# A nanobody against the pyruvate dehydrogenase complex repressor

The target was the pyruvate dehydrogenase complex repressor of Pseudomonadota, a bacterial transcription regulator. The site lay along a helical stretch mixing acidic and hydrophobic side chains, together with a neighbouring helix end, its loop and part of another helix.

Target sequence: MQFETINPPKVSDVIVSQIEQLILDGVLKPGERLLPERELAQELNVSRPSLREAITTLKSRGLLRSSRGGRHYVVDIIAPALTDPLVELLKNHPKTMFDVLELRHALEEVAAYFAALRATEADREILRCRFAELEEIQHGGRDPQHDAMVDANFHLAIADASHNVALIHVMRSLFSLLLGNICRSLERLYTRESSYVIVHSQHEAILQAVLERNPETARQAAHVHLAFVETTLRELDEETSRQERSQSRLRNLPDLEASPSP

Starting nanobody: QVQLVESGGGLVQAGGTLKLSCAASGSIAGFKLLAWYRQAPGKQRELVASIFRSGFAKYADSVKGRFTISKDNAENTLYLRMNSLKPEDTAVYYCKAIRVDATDAEDYWGQGTQVTVSS

In silico complex, binder last:
Amino acid sequence: MQFETINPPKVSDVIVSQIEQLILDGVLKPGERLLPERELAQELNVSRPSLREAITTLKSRGLLRSSRGGRHYVVDIIAPALTDPLVELLKNHPKTMFDVLELRHALEEVAAYFAALRATEADREILRCRFAELEEIQHGGRDPQHDAMVDANFHLAIADASHNVALIHVMRSLFSLLLGNICRSLERLYTRESSYVIVHSQHEAILQAVLERNPETARQAAHVHLAFVETTLRELDEETSRQERSQSRLRNLPDLEASPSP
Amino acid sequence: QVQLVESGGGLVQAGGTLKLSCAASGSIAGFKLLAWYRQAPGKQRELVASIFRSGFAKYADSVKGRFTISKDNAENTLYLRMNSLKPEDTAVYYCKAIRVDATDAEDYWGQGTQVTVSS
């Protein structure tokens, strides 16, 4: 007669599972530092040796790392795979910005759809706060780095409200990579009053559809917004290219110093 | 077709107060943005203040704390209250309304009202 061994879960395995769940739920964010071990052990009501064992396991899984000060922080588990090759491509091939916008377009449609279905009241309050920050952006592109962060925070709050763990982590990694591209896009878009007002109206339409729990309307509003951004930036690039070609032809004319230039 | 007509301009001493009105021939409730612009002699037209349909208002740095934009949807009128006026505020003031349809914006302009601030 054979019995199976009864193996109750170790306290350290329970700690590991709880921290993993907090990471998955977005409660512990990438780059966030944990409480010191003593305080964290008190919060969890566990011994410090059990907590150290759990931290060692989480570090071996690549989910935590230690800083030079001995504190532990949550690793961004997606960003290295996405960032290194994309950074080099974007640096050397500016046209890949449109491939990135296409990816944002697909992901943000899905995020808006599920945010409309799944947003909690806390999510809805956060979304209202993020939209209020968007309303404070000045047209004219005076602070493009701040404007890019505010824009990213709104779109990431929609992703958070989708409650799709994979989508949330992918979008956070992608936006961390793309802040520079968002900054340049907003600087170009917001120098034109018409684009500024249109984009504000589009952000408002997305918010309203999510708050009203209209998933297909939210998806469509996100589609309209990302399609507008892509189309407008392509048109601005084409205008710039035509101007550069015409300037090159002008520079190559004989007697340039004798010809008036507009 | 919405027509915008400004009124309330005139001559005022420095430090004075003036209230501009912009009457619309139709409803203003559907406009995404309502704004006041001004153009001083020899200068480009510049934004002074704007108000979104939500009621959120924004101001140029040169007028913050002195000017107040407001609207009355029932009267279809946009206002600009100008306090602590300076000679630098001398300009023609224009009312603007912007309608947005998904990806298109349509601008409507008034003909302007002169504001002159004497020193």

Residues are numbered sequentially along each chain, without an antibody numbering scheme. All structures and binding outcomes here were computed, and none came from an experiment. Each mutant was built on the current lead, the best design up to that point, and compared with it.

## CDR1 and CDR3 along the central helix

The first replacement, L33W in CDR1, had a large positive predicted effect. The binder's Leu33 had touched only target Val197, whereas tryptophan lay against Glu193 as well. Its broad ring probably covered more of the helix surface. Elsewhere, binder Phe52 gained contact with target Glu135, and binder Ala102 lost a backbone hydrogen bond to Gln202. This mutant became the current lead.

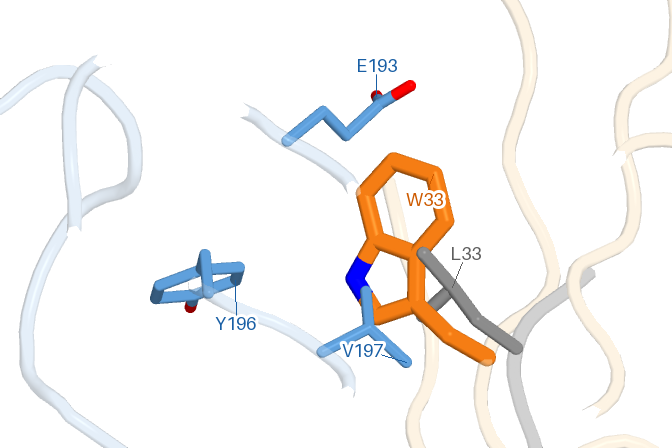
L33W near Glu193, Tyr196 and Val197, with the old side chain gray, the new one orange and target residues blue. Only one of the repeated predictions is pictured each time, with dashes for its possible hydrogen bonds; the discussion ignores those that don't recur across predictions.

For K96M in CDR3, the predicted effect was neutral, and the lead stayed. Binder Lys96 had formed a salt bridge with target Glu193, which uncharged methionine only grazed. Binder Tyr37 settled against Glu193, while binder Arg53 lost a salt bridge to target Glu204. The Lys96 charge pair thus seemed dispensable, perhaps because water competes well for exposed charges.

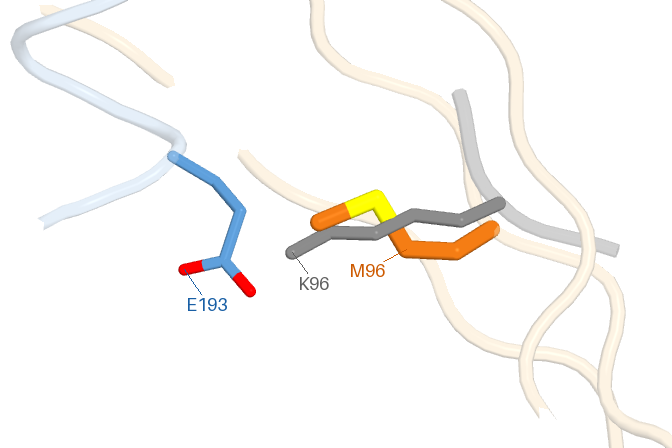
K96M beside target Glu193.

A102L, also in CDR3, had a negative predicted effect and was dropped. Alanine had only brushed target Ile198 and Gln202. Leucine restored the backbone hydrogen bond to Gln202, but its larger side chain found no substantial packing. These contacts did not explain the decline.

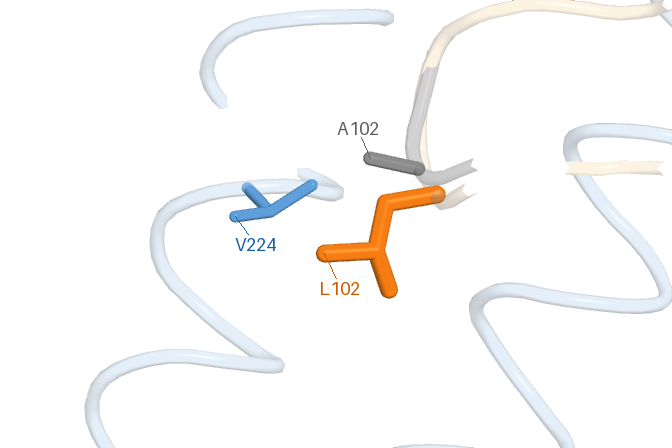
A102L with target Val224.

## The loop after Glu135

K58R in CDR2 was combined with V100M in CDR3, and the predicted effect was strongly negative. In the current lead, binder Lys58 hydrogen-bonded to the target's Tyr196 and the backbone of Glu135 and Ile137, and rested against Glu136. Binder Val100 sat against Val197, Ile198 and Ser201. The mutant could not be placed reliably on the target, so there were no new contacts to read, and it was discarded.

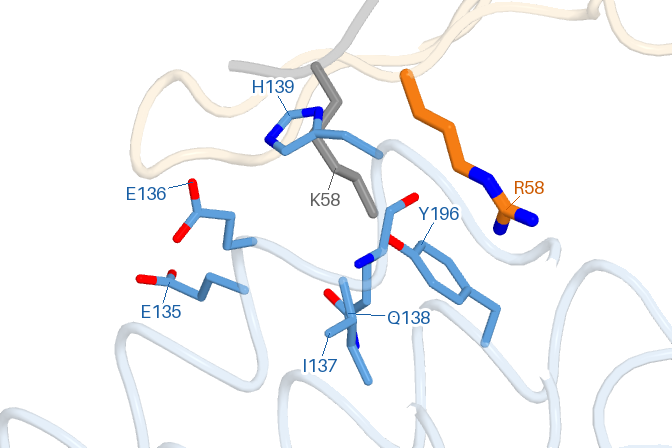
K58R by the target's Glu135 to His139 segment and Tyr196.

K58D alone also gave a large negative predicted effect, again with no trustworthy binding arrangement. Aspartate is shorter than lysine and cannot donate hydrogen bonds to backbone carbonyls. It would also bring negative charge toward target Glu135 and Glu136, a plausible source of repulsion.

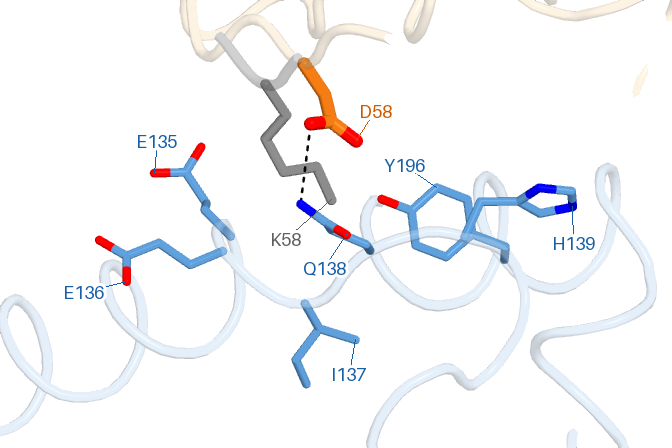
K58D with target residues Glu135 through His139 and Tyr196.

With K58R by itself, the predicted effect was negative, and Lys58 stayed in the lead. Arginine hydrogen-bonded to the backbone of target Glu136 and touched Glu136 and Gln138, but lost lysine's bonds to Glu135, Ile137 and Tyr196. Binder Phe52 also left Glu135. Positive charge alone was apparently insufficient, and lysine's compact tip seemed to fit these acceptors better. The steeper fall of the earlier double mutant suggested that Met100 had added a penalty there.

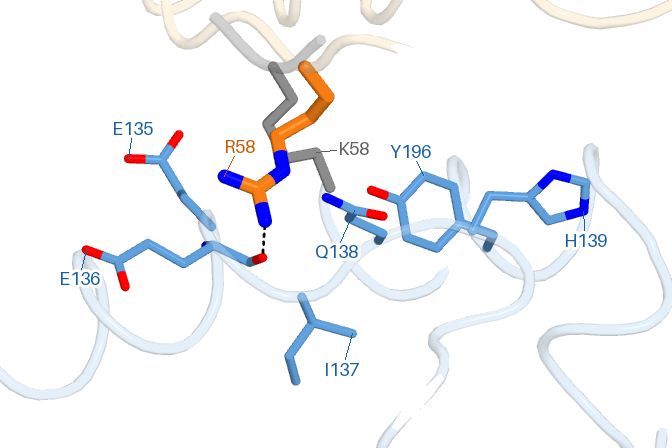
K58R alone, near target Glu135, Glu136, Ile137, Gln138 and Tyr196.

## Around Tyr196 and the CDR3 contacts

The predicted effect of F52W in CDR2 together with D104T in CDR3 was positive. Binder Phe52 had lain against target Glu135, Tyr196 and His200. Tryptophan kept these contacts, reached Val197 and hydrogen-bonded to the Glu135 backbone, as its ring NH allows. Position 104 barely met Ile198 as either aspartate or threonine, though the replacement removed a negative charge near an acidic site. Binder Ala102 regained its bond to Gln202. Neither replacement was tried alone, so the credit could not be divided, and both entered the current lead.

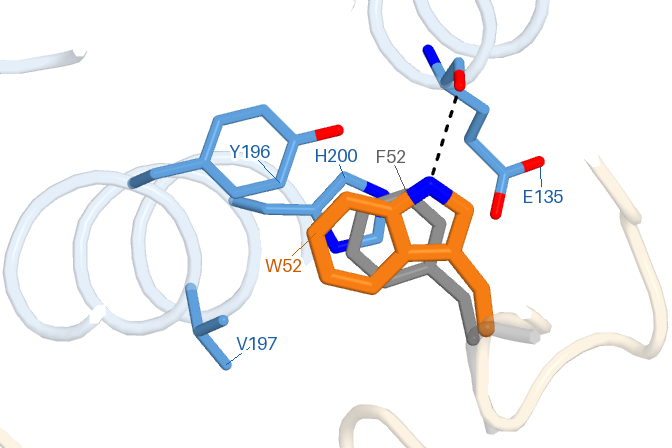
F52W among target Glu135, Tyr196, Val197 and His200.

Pairing F56L in CDR2 with T103R in CDR3 produced a negative predicted effect. Binder Phe56 had covered target Glu135 and Glu136, while leucine reached only Glu135. At position 103, arginine traded threonine's contact with Phe228 for one with Val224. Binder Trp52 also lost its packing against Glu135, although Lys58 gained a hydrogen bond to the Glu136 backbone. Either replacement could have been responsible, and neither was kept.

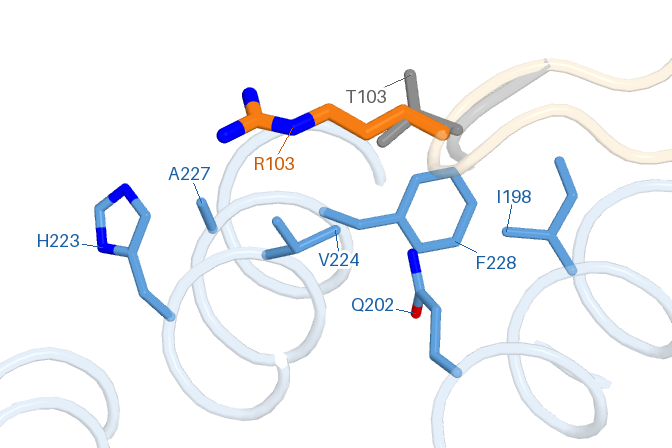
T103R near target Ile198, Gln202, Val224 and Phe228.

W52T had a strongly negative predicted effect. Threonine still hydrogen-bonded to target Glu135 and touched His200, but lost tryptophan's reach to Tyr196 and Val197. A small polar side chain probably left too much of this surface uncovered, so Trp52 remained.

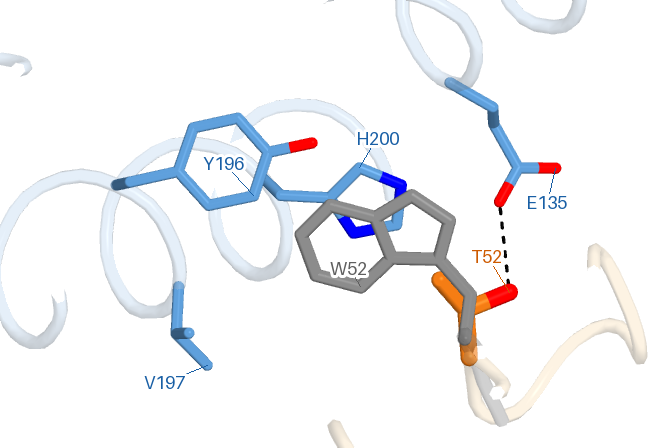
W52T facing target Glu135, Tyr196, Val197 and His200.

For I98R in CDR3, the predicted effect was likewise large and negative, and the lead was unchanged. Binder Ile98 had nestled against target Glu193 and Val197, but the mutant yielded no dependable model of the complex. Although arginine might have paired with Glu193, a long charged side chain may have been hard to accommodate beside Val197.

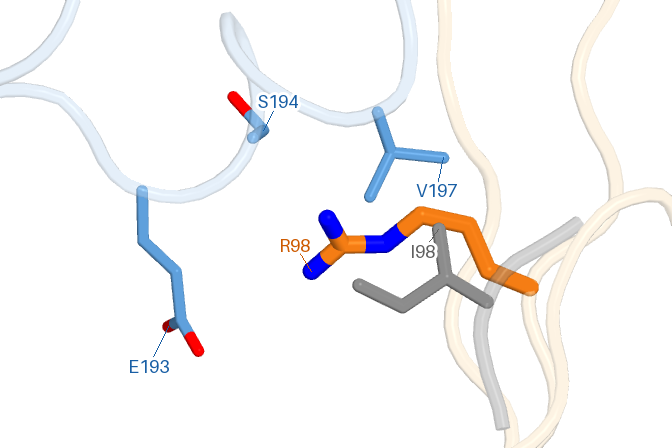
I98R next to target Glu193, Ser194 and Val197.

The CDR2 pair W52H and S54P gave a strongly negative predicted effect and was set aside. Of tryptophan's partners, histidine retained only target His200. Proline, lacking a hydroxyl, lost serine's hydrogen bond to Glu135 and made no stable contact. Binder Arg53 switched its salt bridge from Glu204 to Glu135, and Phe56 left Glu136. The smaller ring and proline's rigid backbone could each have disturbed the loop.

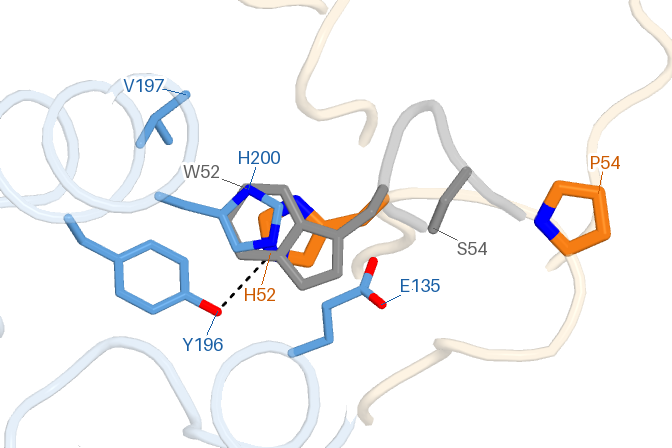
W52H and S54P with target Glu135, Tyr196, Val197 and His200.

## The Val197 face and its edges

Reversing a CDR1 charge with K32E had a positive predicted effect. Binder Lys32 had touched target Ser201 and formed a salt bridge with Glu204. Glutamate kept Ser201 and added Val197, but put like charges close together at Glu204. The extra packing may have helped, yet the contacts did not fully account for the gain. This mutant became the current lead.

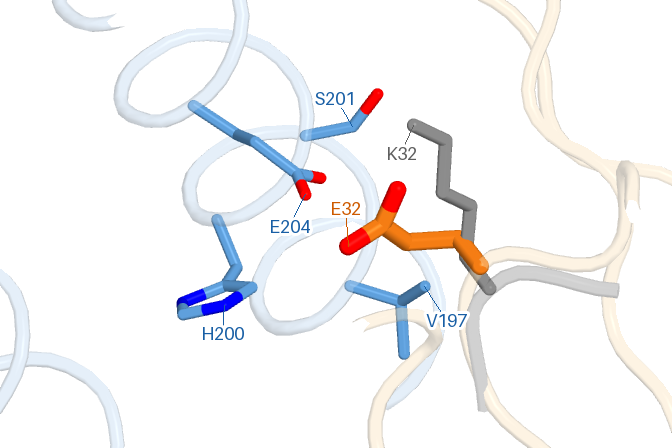
K32E near target Val197, His200, Ser201 and Glu204.

V100T in CDR3 left the prediction essentially unchanged and was not adopted. Threonine, similar in shape to valine, preserved the contacts with target Val197, Ile198 and Ser201 and added a hydrogen bond to Ser201. That bond may only have repaid the cost of taking a hydroxyl out of water.

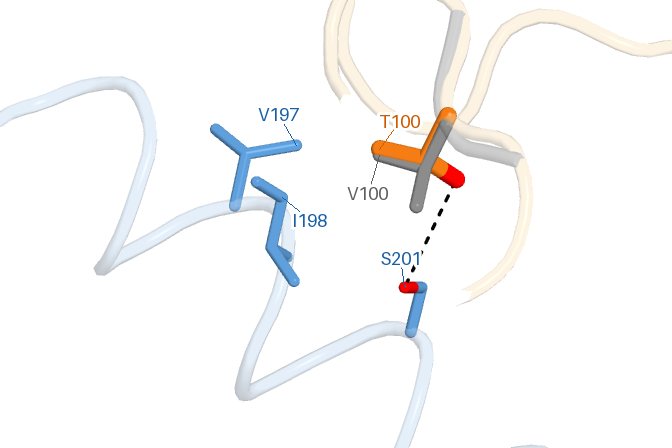
V100T against target Val197, Ile198 and Ser201.

The converse exchange, T103V, was also neutral in its predicted effect, so Thr103 stayed. Both side chains leaned on target Phe228, suggesting that their shared branched shape mattered more than the hydroxyl.

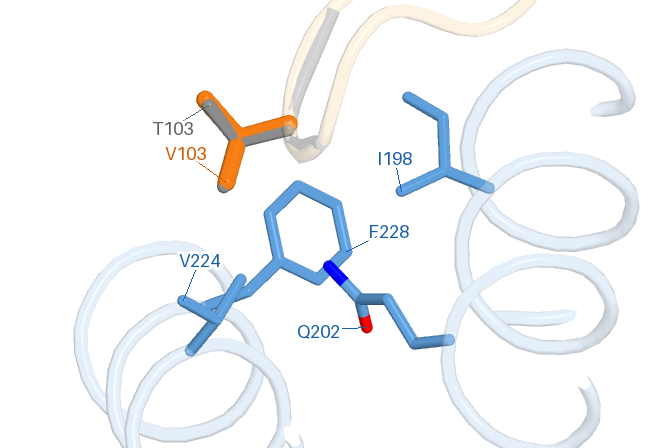
T103V near target Ile198, Gln202, Val224 and Phe228.

With W52L, the predicted effect was negative, and tryptophan was retained. Leucine touched target Glu135 and His200 but gave up Tyr196, Val197 and the backbone hydrogen bond. Binder Glu32 lost Val197 too. Binder Glu32 and Asp107 no longer sat close to target Glu204 and Glu193, respectively, but any electrostatic relief seemed too small to compensate. Like threonine and histidine, leucine appeared unable to span this patch.

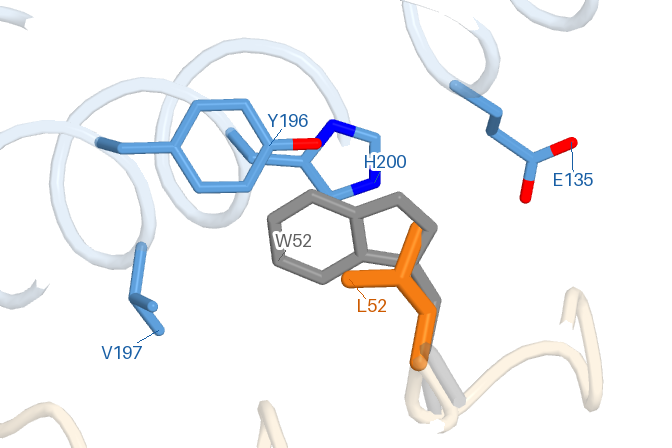
W52L among target Glu135, Tyr196, Val197 and His200.

W33R had a neutral predicted effect and did not displace the lead. Arginine maintained contact with target Val197 and formed a salt bridge with Glu193, where tryptophan had simply packed. Both reached a residue that the original leucine had missed, so reach may have mattered more than aromatic character.

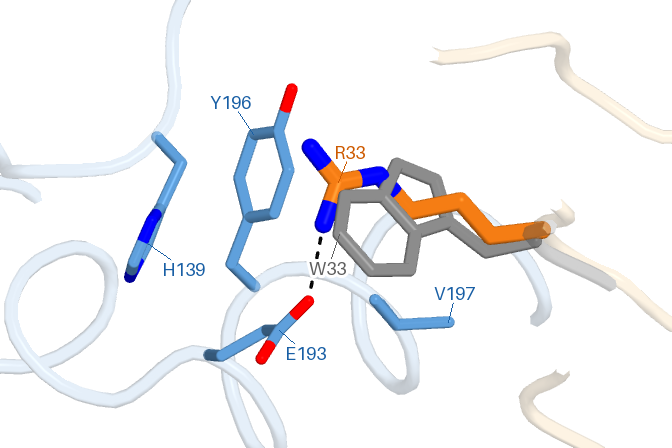
W33R with target His139, Glu193, Tyr196 and Val197.

## The whole interface

The best design carried K32E, L33W, F52W and D104T. It was predicted to bind far better than the starting nanobody, and its interface was modelled with confidence.

Final nanobody: QVQLVESGGGLVQAGGTLKLSCAASGSIAGFEWLAWYRQAPGKQRELVASIWRSGFAKYADSVKGRFTISKDNAENTLYLRMNSLKPEDTAVYYCKAIRVDATTAEDYWGQGTQVTVSS

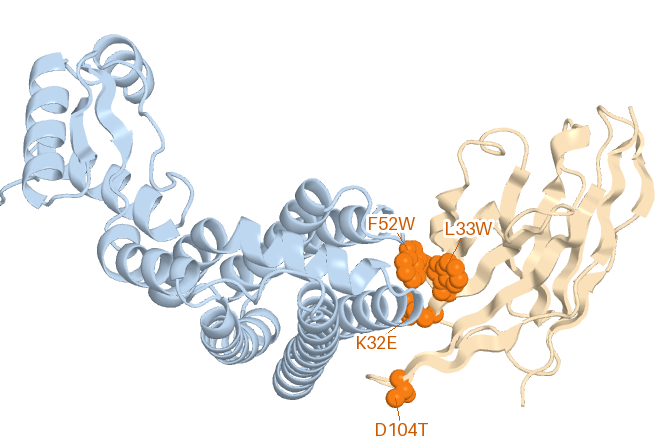
The final complex, with the target pale blue, the binder pale orange and side chains that differ from the start as orange spheres.

The predictions favored a binder that covered the helix around target Val197 and gripped the Glu135 loop. At binder position 52 they favored a large aromatic reaching Tyr196, and at 58 a lysine bonding to the loop backbone and Tyr196. Position 33 suited tryptophan or arginine, each spanning Glu193 and Val197. Isoleucine suited 98, while valine or threonine served at 100 and 103. Ser54 and Phe56 also held the Glu135 region, though neither was tested alone.

Charge pairing was a less reliable guide: the salt bridge at 96 was dispensable, and glutamate was favored over lysine at 32. The predictions argued against threonine or leucine at 52, aspartate or arginine at 58, arginine at 98 and leucine at 102.